The target is a bacterial TfoX N-terminal domain-containing protein.

Target sequence: MAYDEGLEVRIEEALAGREVTKKQMFGGLCFLDRGNMLCGIVKDGRLMLRVGKEAYESVLARPQVVKMDFTGKPMTGLVYIEPAGFEEDRDLKAWLELGLAFTGSLPDK

Starting binder sequence: EEEKLTPAQEKFLKEIVKKYGEKNKAKIEKGIREIAKFNEKGQSDDELAAGLAFFVYAYFKNQ

Predicted structure:
């Protein structure tokens, strides 16, 4: 009911050895890179990923990427990735590395 | 005890309620207040906005 536990394990393995913590929020699970939100998952298997404003437009052009939109004002720098976009672990890791490139530019929390 | 939302939080509350319905207003407001309280130390407006986006995603997708 809370979040996809299989996807949780896949993310943990992809991020092994990094300073990433987990926080359960509102029935979902958020992964934080040095205290900064990196990505989040819920039961539906989508990956919410922070990519930052600089990468946003190029990431949105890629397959399986869906924008977050609140009444015509998208959440710039945040995307959803459909499960088909990371069925392979190497693709999941590539998405997470893209997010880490952004969060790596943020100060420690 | 804390009832005042920031202008950004008020805007998010209005937008989310418009999309998901007035019946969810109290839950959405509670979620906004918990994110704000949870991230009081060291949080920028950008981190708050990210938390709110995740809240909406997690809360409404897990119903």
């Amino acid at each position: 009911m809370a979040y996809d536990e299989g996807l949780e394990v896949r993310i943990e393995e992809a991020l092994a050895g990094r300073e990433v913590t987990k926080k359960q929020m509102f029935g979902g699970l958020c992964f934080l890179d040095r205290g900064n939100m990196l990505c989040g998952i819920v039961k539906d298997g989508r990956l919410m990923l922070r990519v930052g404003k600089e990468a946003y437009e190029s990431v949105l052009a890629r397959p399986q990427v869906v924008k977050m939109d609140f009444t015509g004002k998208p959440m710039t720098g945040l995307v959803y990735i459909e499960p088909a976009g990371f069925e392979e672990d190497r693709d999941l890791k590539a998405w997470l590395e893209l997010g880490l490139a952004f969060t790596g530019s943020l100060p420690d929390k | 005890e804390e009832e005042k939302l920031t202008p950004a939080q008020e805007k998010f509350l209005k937008e989310i309620v418009k999309k998901y319905g007035e019946k969810n207003k109290a839950k959405i407001e509670k979620g906004i207040r918990e994110i704000a309280k949870f991230n009081e130390k060291g949080q920028s407006d950008d981190e708050l906005a990210a938390g709110l986006a995740f809240f909406v995603y997690a809360y409404f997708k897990n119903q």

Nothing here was measured experimentally; all structures and binding effects are computational predictions.

Do the binder swaps Glu47Arg, Ala49Leu and Asn62Ser help or harm binding? In the parent sequence, meaning the best design so far, Glu47 forms a salt bridge with target Arg50, Ala49 grazes target Met75, and Asn62 rests on target Val42.

Prediction: They harm it, and the parent sequence stays. The variant cannot be placed reliably on the target. One possible cause is that Arg47 turns an attraction to target Arg50 into repulsion.

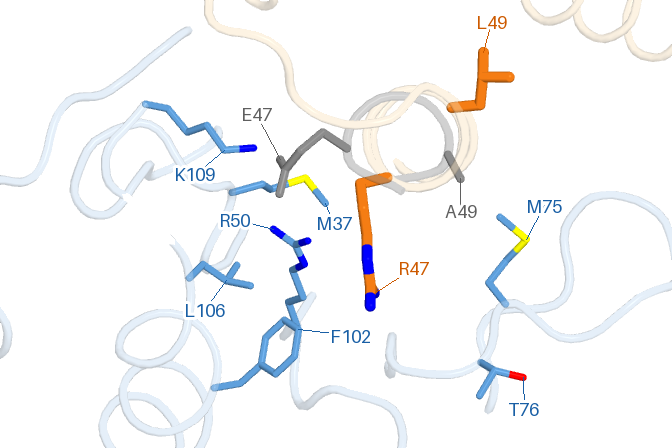
Glu47Arg and Ala49Leu near target Arg50, Met75 and Lys109, with old side chains gray, new ones orange and target residues blue. Only one of the repeated predictions is pictured each time, with dashes for its possible hydrogen bonds; the text follows the consensus of the predictions, so the two can differ.

Would Gly51Tyr and Phe54Met damage the interface? Gly51 only brushes target Met25 and Met37, while Phe54 sits against target Met25, Gly28, Leu29, Cys30, Gly40 and Met48.

Prediction: No, binding likely benefits, and both swaps are kept. Tyr51 packs against target Met25, Cys30 and Met37, and Met54 retains most of the old ring's contacts. Binder Asp46 gains a salt bridge to target Arg50, and binder Glu47 a hydrogen bond to the backbone of target Met37. Tyrosine probably covers nonpolar surface that glycine leaves bare, while flexible methionine adjusts beside it.

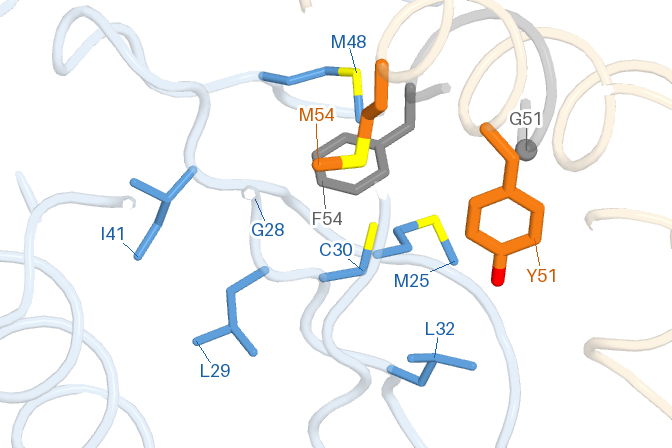
Phe54Met and Gly51Tyr near target Met25, Cys30 and Met48.

Asn39Glu, Leu52Ser and Asn62Tyr: gain, loss or wash? Asn39 skims target Gly35 and Lys109, Leu52 leans on target Phe70, and Asn62 now has no steady partner.

Prediction: A large loss. No dependable binding arrangement emerges. Small, polar serine may give up useful hydrophobic contact with target Phe70, though the other swaps could contribute.

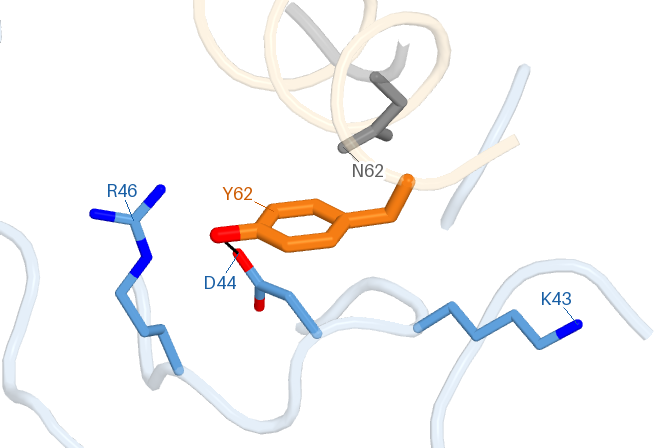
Asn62Tyr near target Lys43, Asp44 and Arg46.

With Ala50Tyr and Ala53Phe, would the binder lose its grip? In its third helix, Ala50 nestles against target Met37, Met48 and Leu78, and Ala53 against target Met68 and Phe70.

Prediction: Yes, its grip loosens greatly. The variant has no convincing position on the target. Two aromatic rings probably cannot fit where methyl groups already reach the surface.

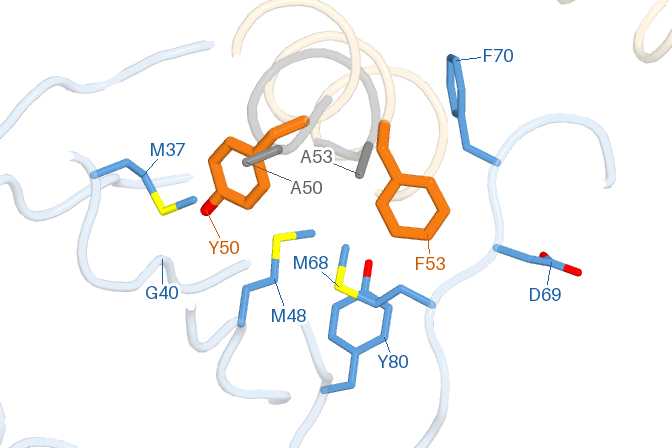
Ala50Tyr and Ala53Phe near target Met37, Met48, Met68 and Phe70.

Do Glu15Arg, Lys19Met and Tyr59Arg help or harm binding? Glu15 and Lys19, in the first helix, touch target Thr71, and Tyr59 grazes target Phe26.

Prediction: Neither, really, so the parent sequence stays. Those contacts persist and Met19 adds target Gly72, but Arg15 approaches the similarly positive target Lys73, and binder Ala49 loses target Phe70. Small gains and costs may cancel.

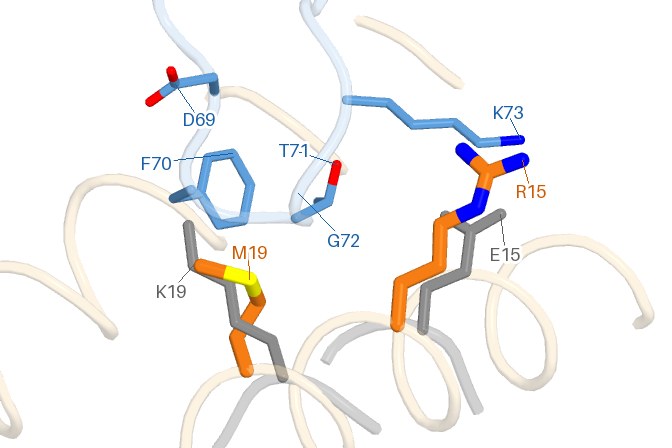
Lys19Met and Glu15Arg near target Thr71, Gly72 and Lys73.

Would Ile16Leu, Lys19Arg and Phe38Glu damage the interface? Ile16 contacts target Phe70, Lys19 meets target Thr71, and Phe38, in the second helix, lies on target Lys23 and Met25.

Prediction: No, binding likely improves, and this becomes the parent sequence. Leu16 reaches target Phe70 and Thr71. Arg19 lies along the same loop and hydrogen-bonds to the backbone of target Asp69, as binder Tyr20 now does to that of target Phe70. Glu38 keeps target Met25 and makes a backbone hydrogen bond with target Lys23. The added bonds plausibly anchor both helices, although no single swap can take the credit.

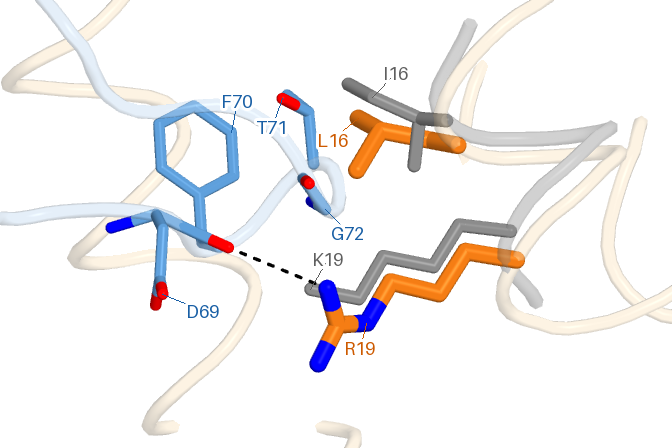
Lys19Arg and Ile16Leu near target Asp69, Phe70, Thr71 and Gly72.

Ala49Leu and Gln63Ile: gain, loss or wash? Ala49 sits against target Phe70 and Met75, and the terminal Gln63 brushes target Lys43 and Asp44.

Prediction: A large loss. Neither new residue holds a steady contact, and the binder shifts. Its Phe12 leaves target Thr71 and Met75, and its Glu15 loses a salt bridge to target Lys73. Leucine may be too bulky here, prying the first helix off the target loop.

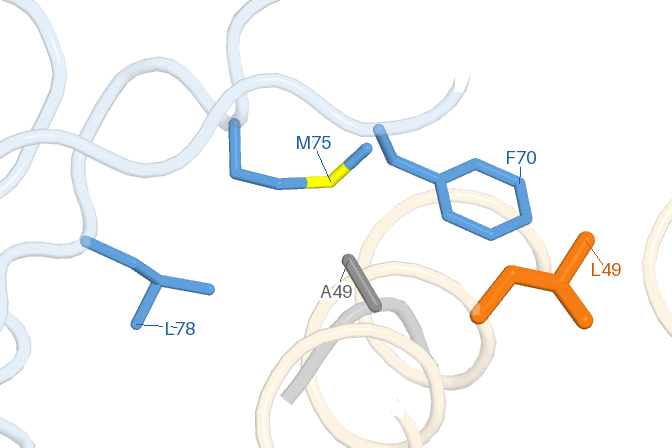
Ala49Leu near target Phe70, Met75 and Leu78.

Would a variant with Gly31Tyr and Gly42Tyr lose its grip? Gly31 lightly touches target Phe26, while Gly42, in a loop, makes a backbone hydrogen bond with target Lys109.

Prediction: Yes, its grip loosens. Tyr31 settles against target Phe26, but Tyr42 lacks the hydrogen bond, and binder Glu38 loses target Met25. Glycine may allow a loop shape that tyrosine cannot easily adopt.

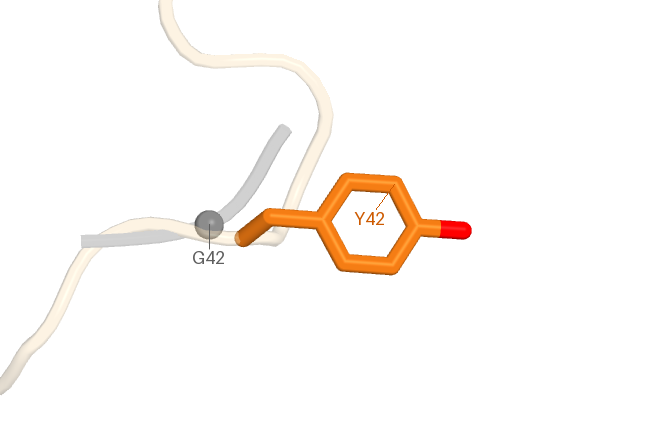
Gly42Tyr, with no target residue near enough to be drawn.

Do Glu38Asp, Ala49Lys and Ala58Phe help or harm binding? Glu38 engages target Lys23 and Met25, Ala49 meets target Phe70 and Met75, and Ala58 rests on target Phe26.

Prediction: They harm it badly. Asp38 forms a salt bridge with target Lys23, but Lys49 keeps only target Met75 and Phe58 finds no stable partner. Binder Phe12 and Glu15 again lose contacts with the target loop. Enlarging two closely packed alanines probably costs more than the salt bridge returns.

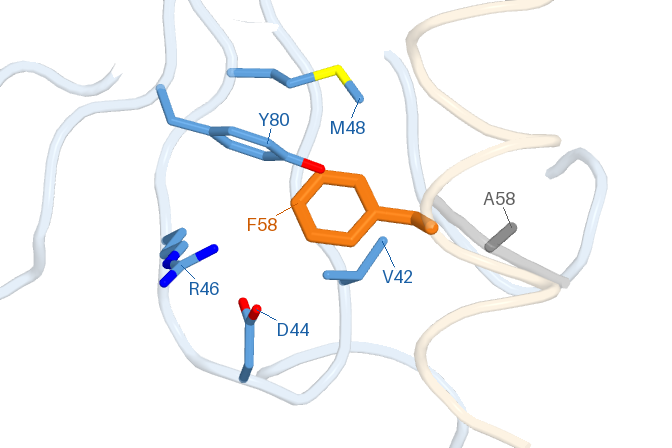
Ala58Phe near target Val42, Asp44 and Tyr80, with the old binder overlaid on the new pose.

Would Gly31Val, Glu38Trp and Ala49Val damage the interface? Gly31 skims target Phe26, Glu38 contacts target Lys23 and Met25, and Ala49 touches target Phe70 and Met75.

Prediction: Yes, binding likely suffers. Val31 packs against target Met25 and Phe26, and Trp38 against target Lys23 and Met25, though without the backbone hydrogen bond. Val49 loses target Phe70, and the same first-helix contacts disappear. That recurring loss suggests crowding at binder position 49.

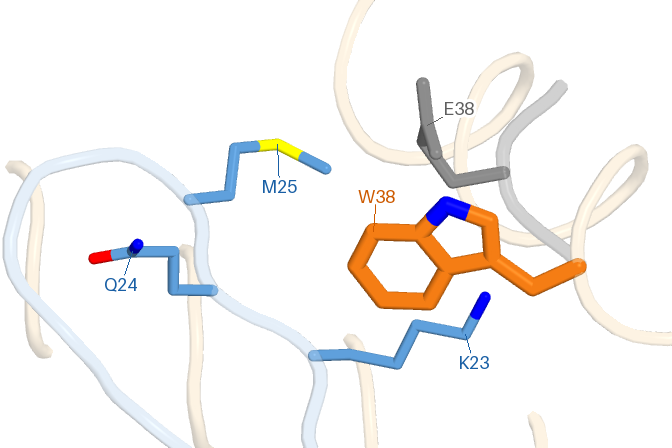
Glu38Trp near target Lys23, Gln24 and Met25.

Glu34Lys, Ala50Gly and Tyr57Ile: gain, loss or wash? Glu34 lies on target Met25 and Phe26, and Ala50 on target Met37, Met48 and Leu78. Tyr57 contacts target Val42, Asp44 and Tyr80, with hydrogen bonds to target Asp44 and Arg46.

Prediction: A gain, and all three carry forward. Lys34 and Ile57 keep their predecessors' packing partners, but the tyrosine's hydrogen bonds vanish and Gly50 makes only light contact. Binder Tyr51 regains target Met37. These contacts do not readily explain the improvement.

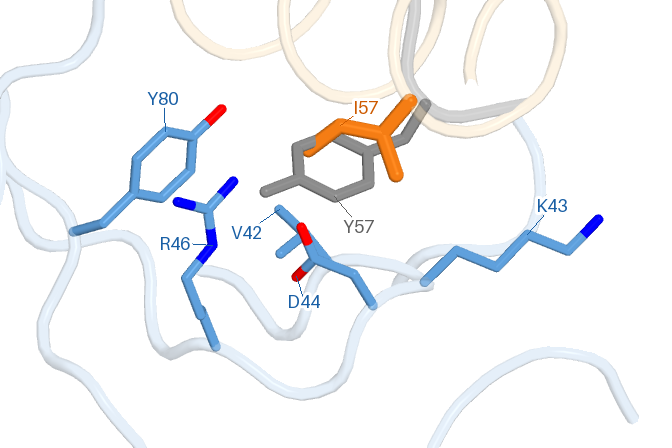
Tyr57Ile near target Val42, Asp44, Arg46 and Tyr80.

With Arg19His, Met54Trp and Ala58Ile, would the binder lose its grip? Arg19 hydrogen-bonds to the backbone of target Asp69 and Phe70. Met54 touches target Phe26, Leu29 and Met48, and Ala58 also meets target Phe26.

Prediction: Yes, its grip loosens sharply. His19 touches just target Thr71, probably being too short to make arginine's bonds. Trp54 contacts target Cys30, Gly40 and Met48, and Ile58 target Phe26 and Val42, but their bulk may disturb how the third helix sits.

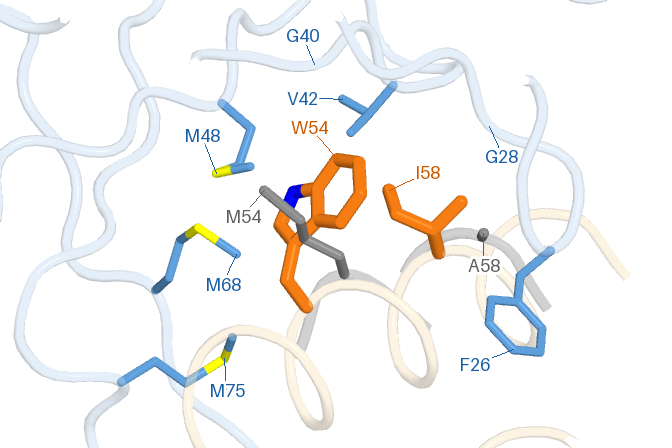
Met54Trp and Ala58Ile near target Phe26, Val42 and Met48, with the old binder overlaid on the new pose.

Do Gly42Tyr and Phe55Leu help or harm binding? Gly42 has its backbone hydrogen bond with target Lys109, and Phe55 lies against target Phe26.

Prediction: They harm it severely. The complex is too uncertain to read contacts from. Losing both a flexible loop residue and a contact between aromatic rings is a plausible cause.

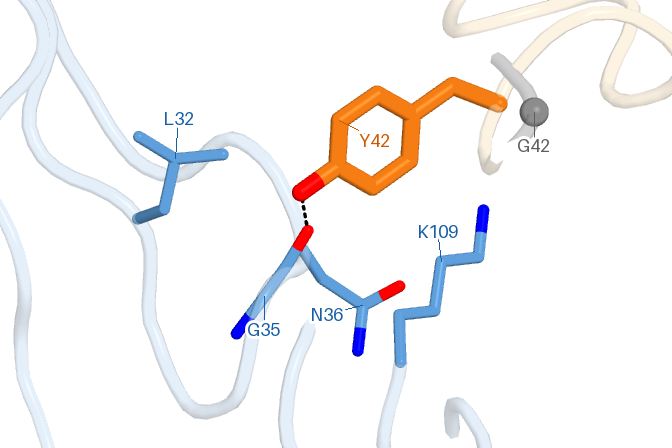
Gly42Tyr near target Leu32, Gly35, Asn36 and Lys109.

Would Asn39Tyr, Lys41Leu and Phe55Leu damage the interface? Asn39 grazes target Lys23 and Met25, Lys41 brushes target Lys109, and Phe55 rests on target Phe26.

Prediction: Yes, binding likely suffers greatly. Tyr39 packs against target Met25 and Leu55 keeps target Phe26, while Leu41 has no lasting contact. Binder Lys34 and Ile35 lose target Met25, and binder Glu38 loses its bond with target Lys23. The tyrosine may gain its contact by displacing the second helix.

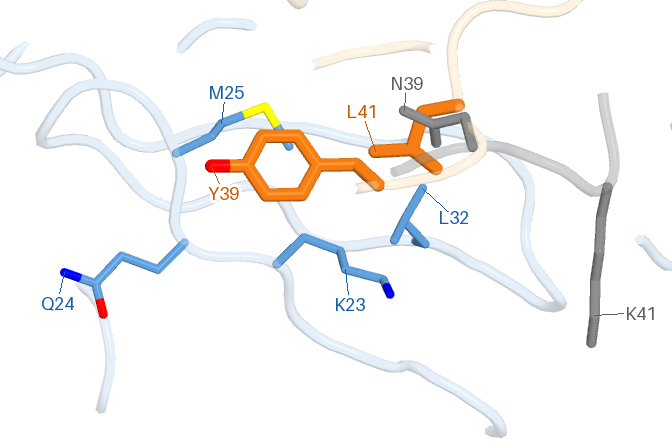
Asn39Tyr and Lys41Leu near target Lys23 and Met25, with the old binder overlaid on the new pose.

Gly50Trp, Ile57Asp and Tyr59Trp: gain, loss or wash? Gly50 skims target Met37, Met48 and Leu78, Ile57 sits on target Val42, Asp44 and Tyr80, and Tyr59 just reaches target Phe26.

Prediction: A loss. Trp50 makes broad contact, including with target Met37, Met48 and Arg50, yet binder Gly42 and Ser44 lose their respective hydrogen bonds to target Lys109 and Arg50. Asp57 bonds to the backbone of target Lys43 but lies near the negative target Asp44, and Trp59 has no steady partner. Crowding and charge repulsion may outweigh the added contact.

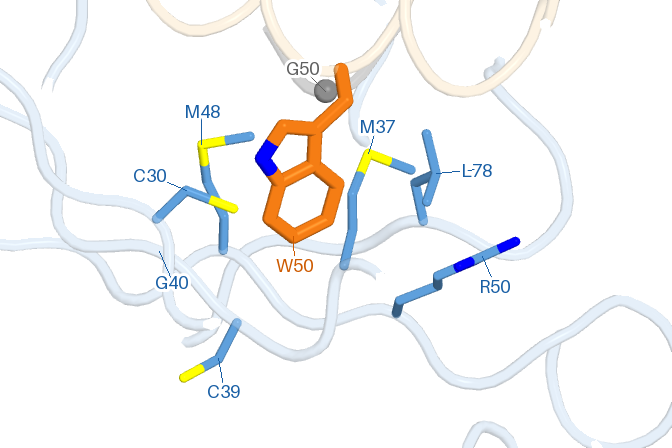
Gly50Trp near target Met37, Met48, Arg50 and Leu78.

Would a variant with Lys27Leu, Gly31Ala and Ala49Gly lose its grip? Lys27 has no consistent target contact, Gly31 grazes target Phe26, and Ala49 presses on target Phe70 and Met75.

Prediction: No, its grip tightens, and it becomes the parent sequence. Ala31 packs against target Phe26, Gly49 lightly touches target Met68, Phe70, Met75 and Leu78, and Leu27 remains unengaged. A methyl group may fill a small gap at position 31, while removing one at 49 may ease a tight fit.

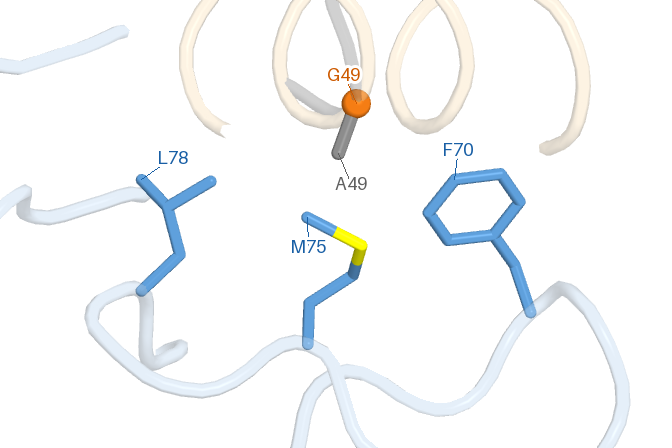
Ala49Gly near target Phe70, Met75 and Leu78.

Do Phe12Met and Met54Gly help or harm binding? Phe12 lies on target Thr71 and Met75, and Met54 on target Phe26, Gly28, Leu29 and Val42.

Prediction: They harm it greatly. No trustworthy bound structure results. Glycine at 54 probably leaves a hole in the hydrophobic interface, although its effect cannot be separated from that of Phe12Met.

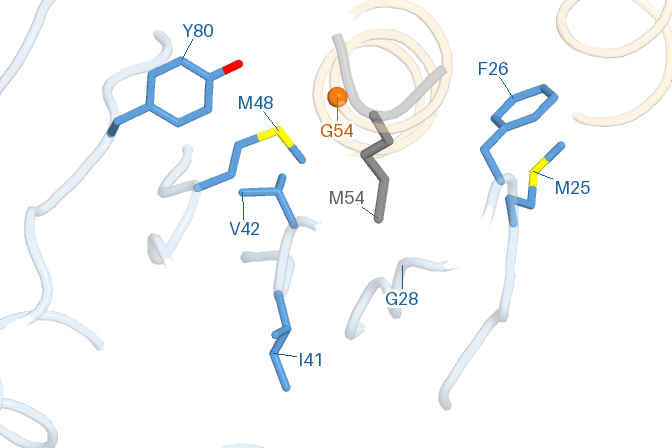
Met54Gly near target Phe26, Gly28 and Val42, with the variant overlaid on the earlier design's pose.

Would Lys30Arg, Gln43Asp and Asp45Glu damage the interface? Lys30 has no steady target partner, Gln43 brushes target Lys109, and Asp45 skims target Met75.

Prediction: No, binding likely holds about level, and the parent sequence stays. Asp43 forms a salt bridge with target Lys109, while Arg30 and Glu45 change little. Binder Lys34 and Ile35 lose target Met25, which may offset the new attraction.

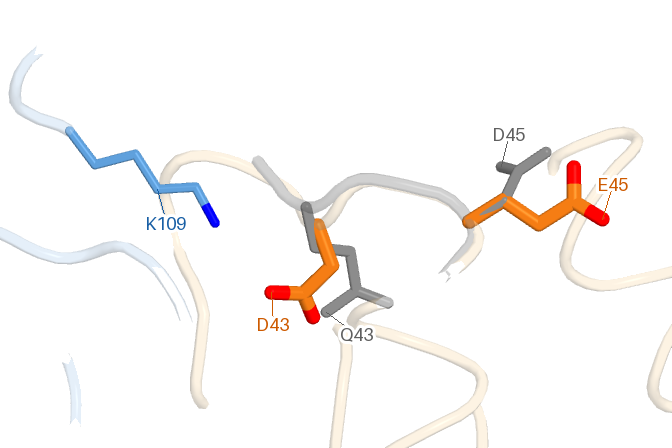
Gln43Asp and Asp45Glu with target Lys109.

Asn39Tyr and Gly49Ser: gain, loss or wash? Asn39 just reaches target Lys23, and Gly49 grazes target Met68, Phe70, Met75 and Leu78.

Prediction: A large loss. Tyr39 packs against target Lys23, while binder Tyr51 loses that contact and binder Met54 loses target Phe26. Ser49 brushes only target Met75 and Leu78. Added bulk at either position may unseat the third helix.

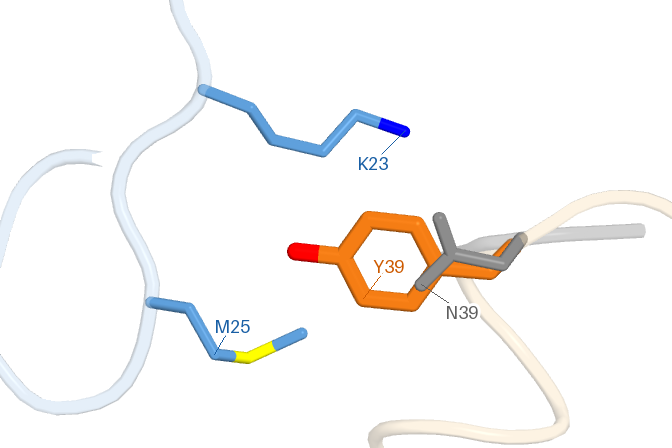
Asn39Tyr near target Lys23 and Met25.

The best design overall, predicted to bind far better than the start, carries Ile16Leu, Lys19Arg, Lys27Leu, Gly31Ala, Glu34Lys, Phe38Glu, Ala49Gly, Ala50Gly, Gly51Tyr, Phe54Met and Tyr57Ile.

Final binder sequence: EEEKLTPAQEKFLKELVKRYGEKNKALIEKAIRKIAKENEKGQSDDELGGYLAMFVIAYFKNQ

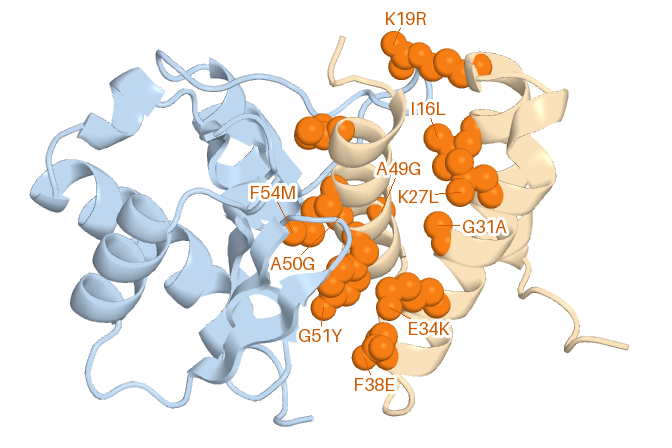
The whole final complex, with the target pale blue, the binder pale orange and side chains that differ from the start as orange spheres.

What does this target want from a binder? Every variant combines swaps, so preferences at single positions are inferences. The predictions favor a largely hydrophobic third helix, with Tyr51 over target Met25, Cys30 and Met37, flexible Met54 beside target Phe26 and Val42, and Ile57 against target Val42 and Tyr80. Two target rings are well covered: Phe26 by binder Ala31, Lys34, Ile35, Phe55 and Ala58, and Phe70 by binder Leu16, Leu52, Ala53 and Val56. Small residues are favored where the helices come close to the target, namely glycine at binder positions 49 and 50 and alanine at 31, 53 and 58.

Around this core, the predictions favor polar anchors. Binder Arg19 and Tyr20 bond to the target backbone around Phe70, binder Glu15 pairs with target Lys73, and binder Asp46 and Glu47 pair with target Arg50. Binder Glu38 and Gly42 make backbone hydrogen bonds with target Lys23 and Lys109, respectively.

The predictions disfavor variants that enlarge those small residues, put tyrosine at binder position 39 or 42, replace Met54 with tryptophan or glycine, trade Phe55 for leucine, or bring like charges toward target Arg50 or Asp44. A larger side chain often gains contacts of its own while contacts elsewhere are lost, so judge each swap across the whole interface.